User: How does an antibody grip a surface where charged arginines lie among hydrophobic side chains and short polar loops? The target is a DUF1918 domain-containing protein from Actinomycetota.

Target sequence: MLNNGIGAQPYAPEPMPKGTRVRVRNTLGSWAGGFEIVGVDHTGYRLRRVSDGVVLPMPIVATEVRKS

Starting Fv: VH: QVQLVQSGAEVKKPGSSVKVSCKASGGTFSNLYISWVRQAPGQGLEWMGGISLISGTTNYAQKFQGRVTITADESTSTAYMELSSLRSEDTAVYYCARDLTIIDPRFYYFTNALDIWGQGTTVTVSS VL: QSALTQPASVSASPGQSITISCTGTSSNIGDNDDVSWYQQHPGKAPKLLIFDVKQRASGVSHRFSGSKSGNTASLTISGLQAEDEADYYCSSADDDDRIVFGTGTKVTVL

In silico complex, binder last:
Amino acid sequence: MLNNGIGAQPYAPEPMPKGTRVRVRNTLGSWAGGFEIVGVDHTGYRLRRVSDGVVLPMPIVATEVRKS
Amino acid sequence: QVQLVQSGAEVKKPGSSVKVSCKASGGTFSNLYISWVRQAPGQGLEWMGGISLISGTTNYAQKFQGRVTITADESTSTAYMELSSLRSEDTAVYYCARDLTIIDPRFYYFTNALDIWGQGTTVTVSS
Amino acid sequence: QSALTQPASVSASPGQSITISCTGTSSNIGDNDDVSWYQQHPGKAPKLLIFDVKQRASGVSHRFSGSKSGNTASLTISGLQAEDEADYYCSSADDDDRIVFGTGTKVTVL
Repeated sequence: MLNNGIGAQPYAPEPMPKGTRVRVRNTLGSWAGGFEIVGVDHTGYRLRRVSDGVVLPMPIVATEVRKS
Repeated sequence: QVQLVQSGAEVKKPGSSVKVSCKASGGTFSNLYISWVRQAPGQGLEWMGGISLISGTTNYAQKFQGRVTITADESTSTAYMELSSLRSEDTAVYYCARDLTIIDPRFYYFTNALDIWGQGTTVTVSS
Repeated sequence: QSALTQPASVSASPGQSITISCTGTSSNIGDNDDVSWYQQHPGKAPKLLIFDVKQRASGVSHRFSGSKSGNTASLTISGLQAEDEADYYCSSADDDDRIVFGTGTKVTVL
């Protein structure tokens, strides 16, 4: 029995690799650069702020992160 | 009310160094990143660099890399900027200013907007 | 990184609106939202007006508004008043959080 003829559903995009420079959406909705991916899991990306080297204390969900 | 108070005017000879201080008062927890900006007479604003008080890490404009040293003393709530090998074109007003940092319960965003400025320190380099 | 380009001067009569442009590149204004505007009266330190393209700083009049399109940010001053006569600077940051200022615009109220 074939599937109902629907093409493949979109999958979640492949995670961006460690070292990727990214922008983060802040609480005001602005996209600000200056971040680098240092880890990834199912909850989101673990990011380092480039200006001071601080790793953010929690992962940022993928919808709030985009490639620079 | 947060204030940034800078050290007084300086007159320097070419080849010497100057160290300007910037003391925060009235709200030390709101000063998480301090920038230094200068303005030559009749000219525009020029960012020199800054320091994170969270990590102690500095970030310098390429133009000043190797000549500027920015430090901070957390116990006195004071940031410092030292510019070496002074030239006549270094004559300017030097400002410290804090980043308007967006604080979330669990992390900080530096906006790169400077919401509180010191009064400025005039440095004159006479040839 | 070169300074952001602003017009050298803009003038208008009281009550009119003016717009100051600030042109950079895709790597700063185009792709980043950390665009700020400052007002500076003679002999005074700059005062933050706008951050994150369009957010007014605390206590800043609603007569000041910001926007951007492509690589150009804009500051609009509506209902121009005598005290608005000052120098105005934009700023942006690159992906390394290095701040670059615009060339500055002198606003004259006629």

Reply: It has to balance charge pairing, hydrogen bonding and hydrophobic packing, since burying a polar group without a partner costs energy. All structures and outcomes here come from computational prediction, not experiment. H: and L: mark the antibody's heavy and light chains, each numbered sequentially; unprefixed residues are the target's.

User: What do H:Ile54→Lys, H:Thr111→Phe and L:Asp31→Leu do together?

Reply: They leave predicted binding about the same. Neither new heavy-chain residue holds a steady contact. In CDR-L1, leucine keeps the packing and backbone hydrogen bond with Arg23 but gives up the salt bridge, and L:Asn32 loses its bond to that arginine. Those polar links may be dispensable. The starting Fv remains the working design.

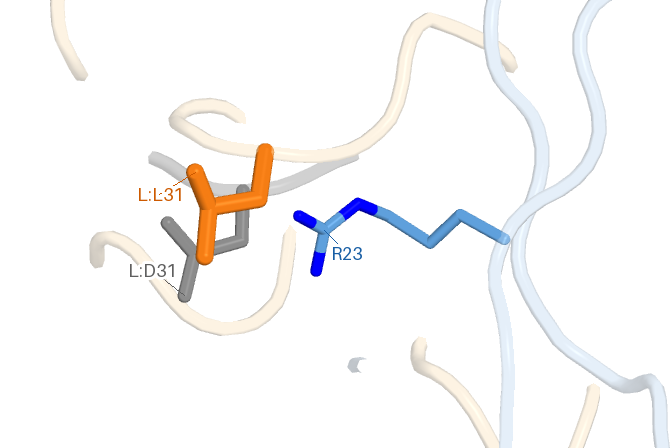
L:Asp31→Leu beside Arg23, with the old side chain gray, the new one orange and target residues blue. Dashes in these pictures mark polar contacts in a single prediction; the text counts only contacts that most of the models share.

User: And L:Asp52→Leu in CDR-L2 with L:Asp95→Tyr in CDR-L3?

Reply: This mutant is predicted to weaken binding greatly. L:Asp52 normally hydrogen-bonds to Asn26 and Ser30, which a leucine side chain cannot do, while L:Asp95 bonds through its backbone to Arg21 and Gly34. No reliable pose emerges, so either substitution could be responsible.

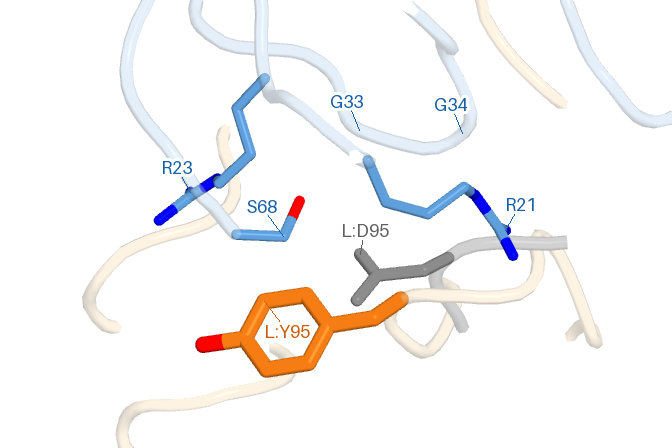
L:Asp95→Tyr with Arg21, Arg23, Gly33 and Gly34.

User: What about H:Thr57→Val with L:Asn32→Gln?

Reply: The pair is predicted to strengthen binding and becomes the working design. In CDR-H2, valine keeps threonine's packing on Asp52 without its hydrogen bond. The longer glutamine trades a bond to Arg23 for one to the backbone of Gly33. That reach may suit the target's loop, though neither substitution is isolated.

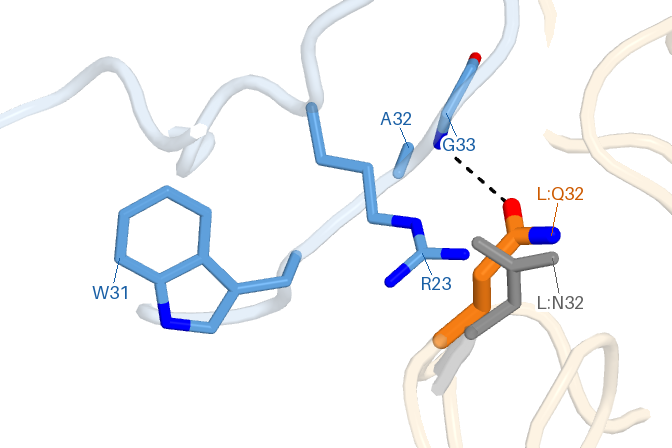
L:Asn32→Gln with Arg23, Trp31, Ala32 and Gly33.

User: Suppose that design takes H:Thr101→Leu and L:Asp31→Leu.

Reply: Predicted binding weakens. L:Leu31 loses the Arg23 salt bridge and packs on Ser68. H:Leu101, like the threonine, has no steady target contact, yet its loop, CDR-H3, shifts: H:Asp104 gains bonds to Thr27, while H:Phe107, H:Tyr109 and H:Phe110 lose packing on Ile60, Asn26 and Arg49, respectively. That lost packing may explain the decline.

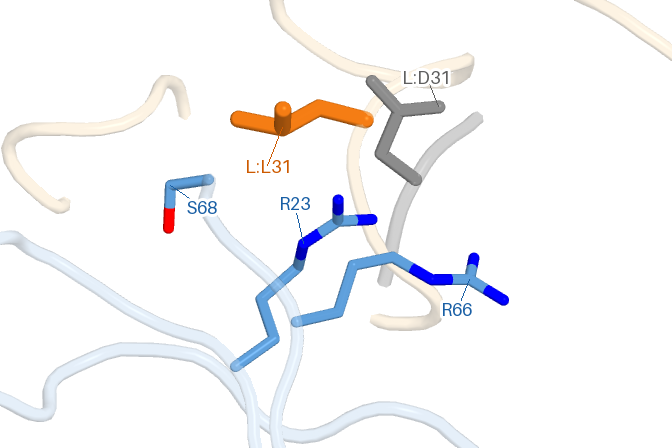
L:Asp31→Leu with Arg23, Arg66 and Ser68.

User: How does H:Ala113→Gly with L:Gln32→Tyr fare?

Reply: It is predicted to weaken binding sharply, and no dependable pose is found. Tyrosine may be too bulky where glutamine reaches Gly33. H:Ala113 has no steady target contact, but glycine could loosen CDR-H3.

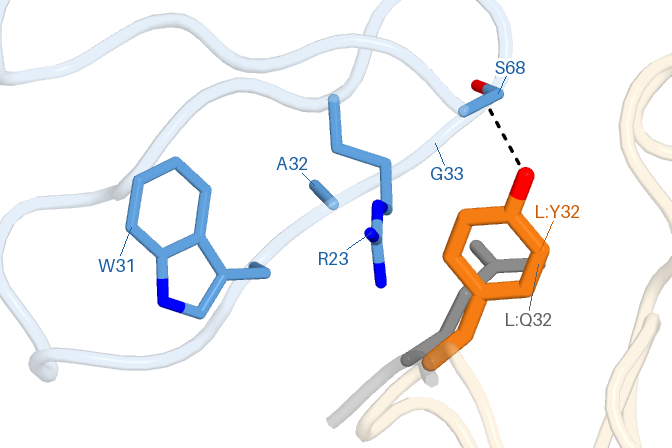
L:Gln32→Tyr with Arg23, Trp31, Ala32 and Gly33.

User: Take H:Ile102→Leu, L:Asp34→Tyr and L:Asp97→Thr.

Reply: Weaker binding is predicted. Leucine preserves the packing on Leu28. Tyrosine, replacing an aspartate that only grazes Trp31, packs on Ala32 and Gly33 and bonds to the Gly33 backbone. In CDR-L3, however, threonine loses aspartate's hydrogen bond and packing with Ser51, which may outweigh those gains.

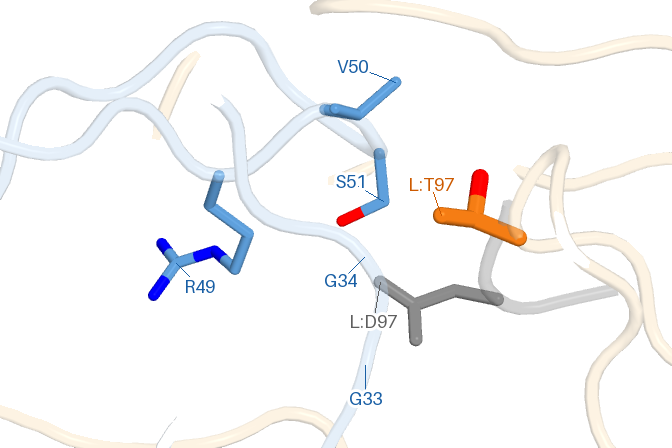
L:Asp97→Thr with Gly34, Arg49 and Ser51.

User: What happens with H:Ser55→Thr, H:Phe107→Met and L:Asp34→Lys?

Reply: Together they are predicted to strengthen binding, so this becomes the working design. Threonine keeps serine's bond to the Asp52 backbone and adds packing there. Flexible methionine settles on Phe35 and Leu56, whereas phenylalanine lies on Val24, Leu56 and Ile60. Lysine gains packing on Ala32. A closer fit is plausible, but the credit cannot be divided.

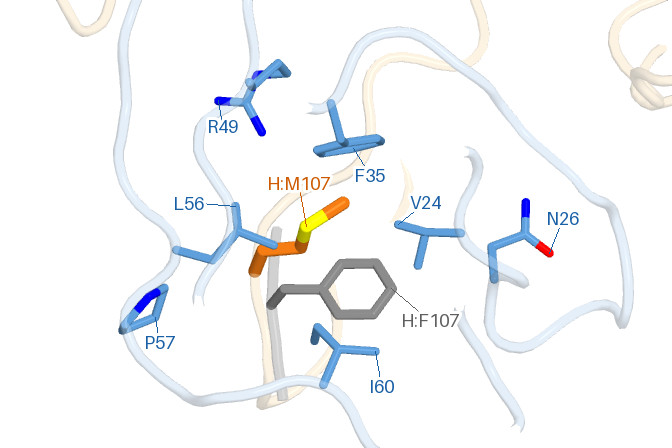
H:Phe107→Met with Val24, Phe35, Leu56 and Ile60.

User: And H:Ser52→Ala, L:Ser27→Gly and L:Asp96→Ser?

Reply: Predicted binding hardly changes, and the working design stays. Alanine still packs on Asp52 without serine's hydrogen bond, and L:Gly27 remains marginal to Arg23, although L:Gln32 loses its packing there. L:Ser96 replaces the Arg21 salt bridge with a hydrogen bond, suggesting that a neutral polar partner can serve.

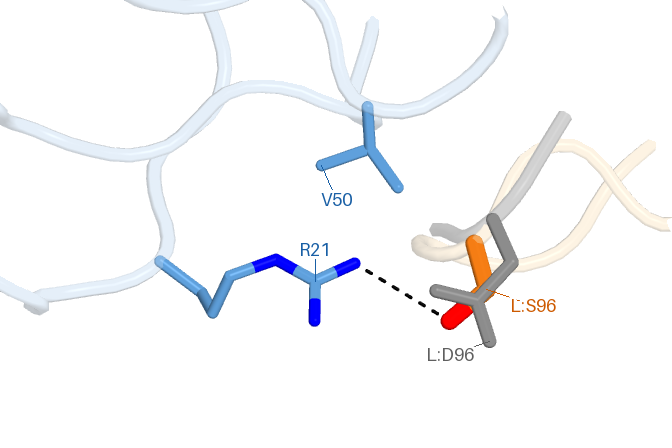
L:Asp96→Ser with Arg21 and Val50.

User: What of H:Phe110→Tyr with L:Asp31→Leu?

Reply: Binding is predicted to hold about level, so neither is kept. Tyrosine retains the ring's packing on Arg49 and adds packing and a hydrogen bond with Asp52. Leucine swaps the Arg23 salt bridge for packing and keeps the backbone bond to Arg66. Both may be neutral, or their effects may cancel.

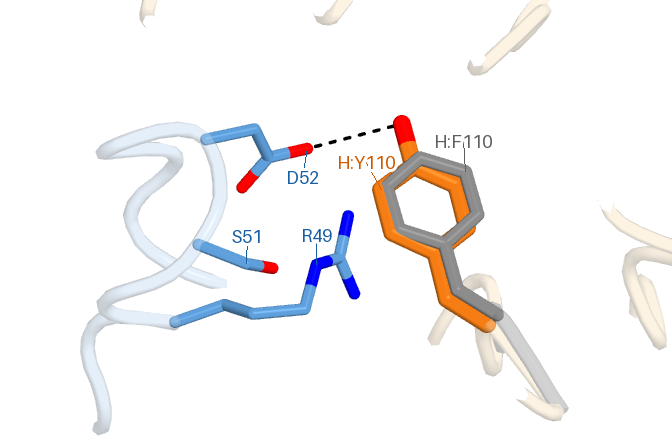
H:Phe110→Tyr with Arg49, Ser51 and Asp52.

User: Consider H:Val57→Gly, H:Arg106→Gly and L:Asp31→Pro.

Reply: These are predicted to weaken binding. The glycines give up valine's packing on Asp52 and arginine's hold on both the Arg25 backbone and Ile60. Proline packs on Arg23 without a salt bridge, while L:Gln32 slips off Arg23 and L:Gln55 off Leu28. Removing side chains probably costs both contact and loop stiffness.

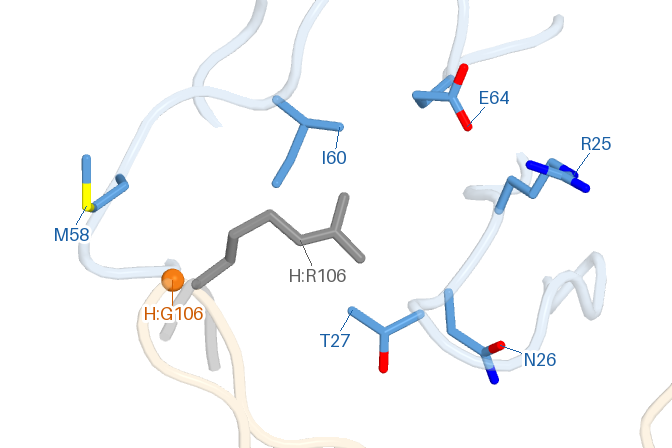
H:Arg106→Gly with Arg25, Met58 and Ile60.

User: How about H:Met107→Ala with the framework substitution L:Phe51→Ser?

Reply: The mutant is predicted to bind more weakly. Alanine is too short to fill methionine's place against Phe35 and Leu56, and serine abandons the ring's packing on Leu28. L:Asp52 also loses its bonds to Asn26 and Ser30, so hydrophobic packing may help position nearby polar groups.

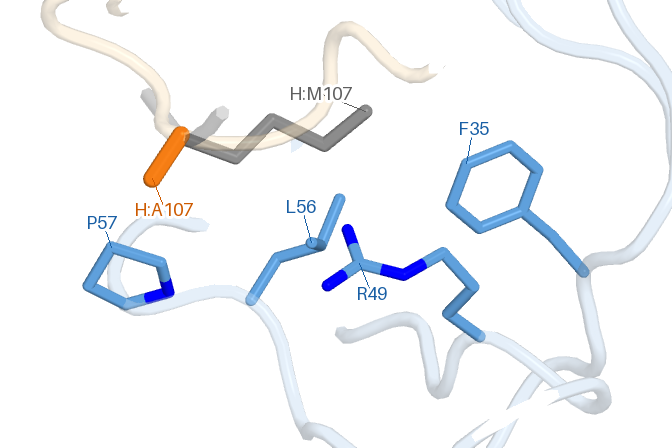
H:Met107→Ala with Phe35, Leu56 and Pro57.

User: And H:Arg106→Lys with L:Gln55→Gly?

Reply: A large drop in binding is predicted. Lysine keeps the charge but only brushes Pro57, losing the Arg25 backbone bond and Ile60 packing, perhaps because it lacks arginine's broad guanidinium group. Glycine removes CDR-L2 packing on Leu28, and L:Asp52 loses its Asn26 bond and Ser30 packing.

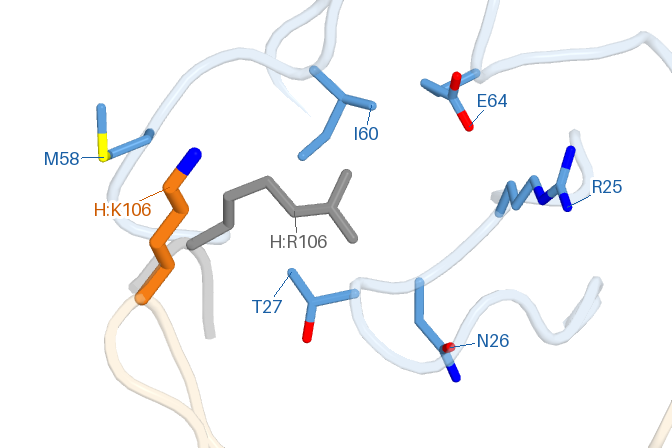
H:Arg106→Lys with Arg25, Met58 and Ile60.

User: What if CDR-L1 takes L:Gln32→Asp, L:Asp33→Ser and L:Lys34→Ile?

Reply: That is predicted to weaken binding markedly. L:Asp32 gains a salt bridge with Arg66, and isoleucine packs on Ser30 as well as Ala32. But the Gly33 bond goes, L:Ser33 loses aspartate's bonds to the Trp31 backbone, and L:Asp31 lets go of Arg23 and Arg66. The loop seems to shift, and its new contacts apparently cannot replace the backbone pairing.

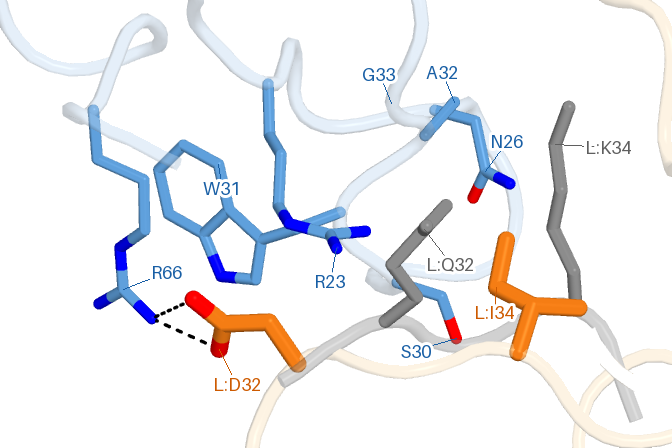
L:Gln32→Asp and L:Lys34→Ile with Arg23, Ser30, Trp31, Ala32 and Arg66.

User: What comes of H:Thr55→Ser, H:Asn112→Gly and L:Gln32→Leu?

Reply: Predicted binding weakens. Serine keeps the bond to the Asp52 backbone but loses the packing. Leucine packs on Arg23 and Ala32, yet has no amide to bond with Gly33. Either loss could matter, as could added CDR-H3 flexibility from H:Gly112, which, like the asparagine, makes no steady contact.

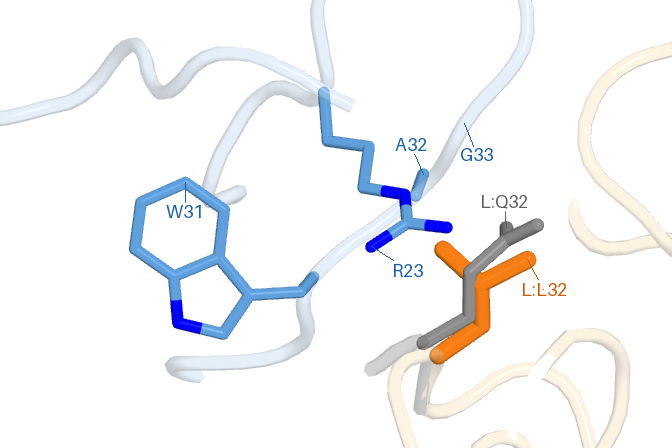
L:Gln32→Leu with Arg23, Ala32 and Gly33.

User: And H:Asp104→Gln, H:Tyr109→Asp and L:Asp97→His?

Reply: Much weaker binding is predicted. Glutamine adds a hydrogen bond to Thr27, and histidine keeps the Ser51 bond while reaching Gly33, Gly34 and Arg49. The evident loss is tyrosine's packing on Asn26, where a small charged side chain may be a poor replacement. The contacts alone do not account for so large a fall.

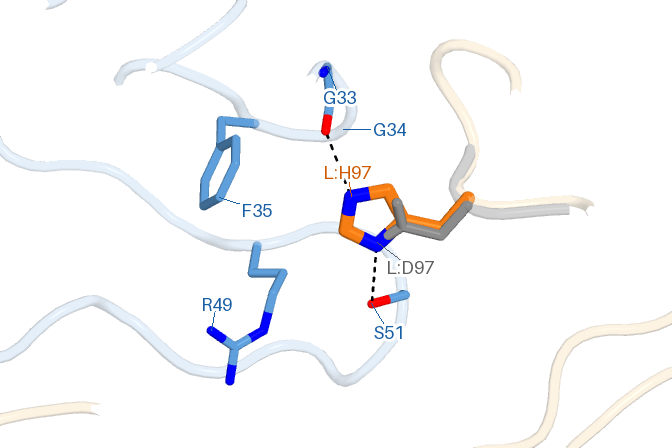
L:Asp97→His with Gly33, Gly34, Arg49 and Ser51.

User: How do H:Thr58→Leu, H:Arg106→Asn and L:Gln32→Thr fare?

Reply: They are predicted to weaken binding substantially. H:Thr58 only skims Ser51, so leucine has little contact to lose. Asparagine misses Arg25 and Ile60, and L:Thr32 packs on Arg23 without bonding to Gly33. Both are polar but probably too short.

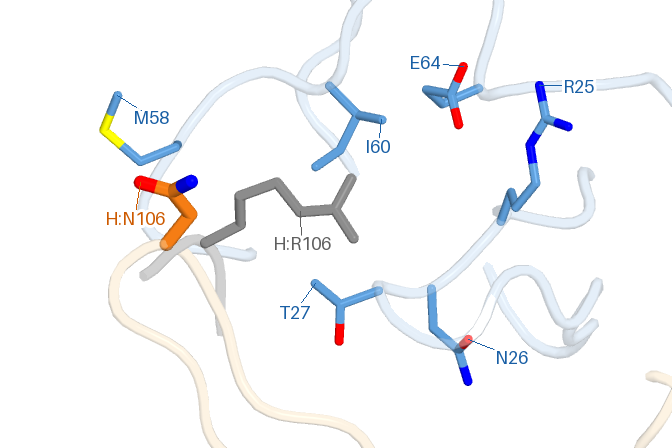
H:Arg106→Asn with Arg25, Met58 and Ile60.

User: What about L:Asp33→Tyr, L:Lys34→Glu and L:Gln55→Leu?

Reply: Predicted binding weakens greatly. The original residues engage Ser30 and Trp31, Ala32, and Leu28, respectively. Tyrosine might crowd the backbone pairing at Trp31, but without a trustworthy pose the cause stays open.

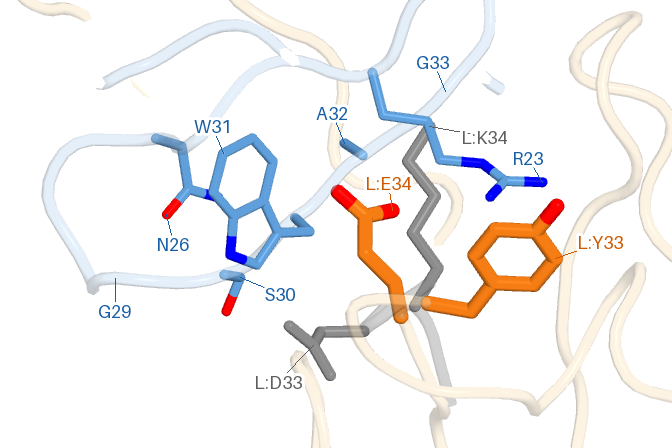
L:Asp33→Tyr and L:Lys34→Glu, laid onto the working design's pose, with Ser30, Trp31 and Ala32.

User: Which design comes out best overall?

Reply: The one carrying H:Ser55→Thr, H:Thr57→Val, H:Phe107→Met, L:Asn32→Gln and L:Asp34→Lys. It is predicted to bind far more strongly than the start, with moderate confidence in its modelled interface.

Final Fv: VH: QVQLVQSGAEVKKPGSSVKVSCKASGGTFSNLYISWVRQAPGQGLEWMGGISLITGVTNYAQKFQGRVTITADESTSTAYMELSSLRSEDTAVYYCARDLTIIDPRMYYFTNALDIWGQGTTVTVSS VL: QSALTQPASVSASPGQSITISCTGTSSNIGDQDKVSWYQQHPGKAPKLLIFDVKQRASGVSHRFSGSKSGNTASLTISGLQAEDEADYYCSSADDDDRIVFGTGTKVTVL

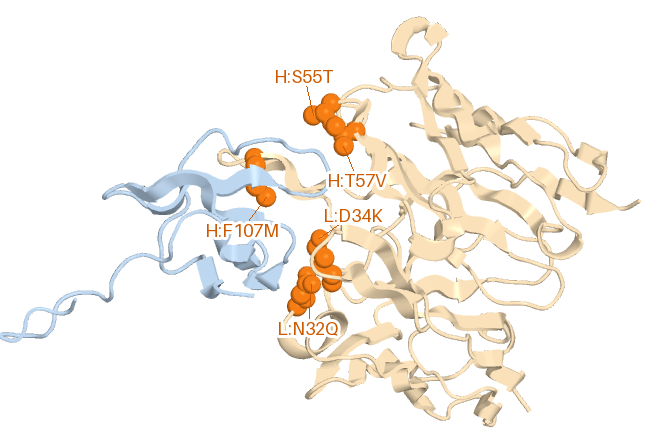
The whole final complex, with the target pale blue, the binder pale orange and side chains that differ from the start as orange spheres.

User: So what does this target want from a binder?

Reply: The predictions favor hydrogen bonds to its exposed backbone, supported by packing, though grouped substitutions make each position's role an inference. L:Gln32 supplies a long amide for Gly33, L:Asp33 pairs with Trp31, and H:Arg106 reaches the Arg25 backbone while lying on Ile60. Small polar side chains fit elsewhere: L:Asp52 at Asn26 and Ser30, and L:Asp97 at Ser51.

For packing, they favor flexible, hydrophobic H:Met107 on Phe35 and Leu56, rings at H:Tyr109 and H:Phe110 against Asn26 and Arg49, and branched H:Thr55 and H:Val57 against Asp52. L:Lys34 rests on Ala32, while H:Ile102, L:Phe51 and L:Gln55 surround Leu28.

The salt bridges from L:Asp31 and L:Asp96 look replaceable. The predictions argue against shortening H:Arg106 or L:Gln32, putting bulky rings at L:Gln32 or L:Asp33, stripping side chains from the hydrophobic contacts, or gaining new contacts at the expense of the backbone hydrogen bonds.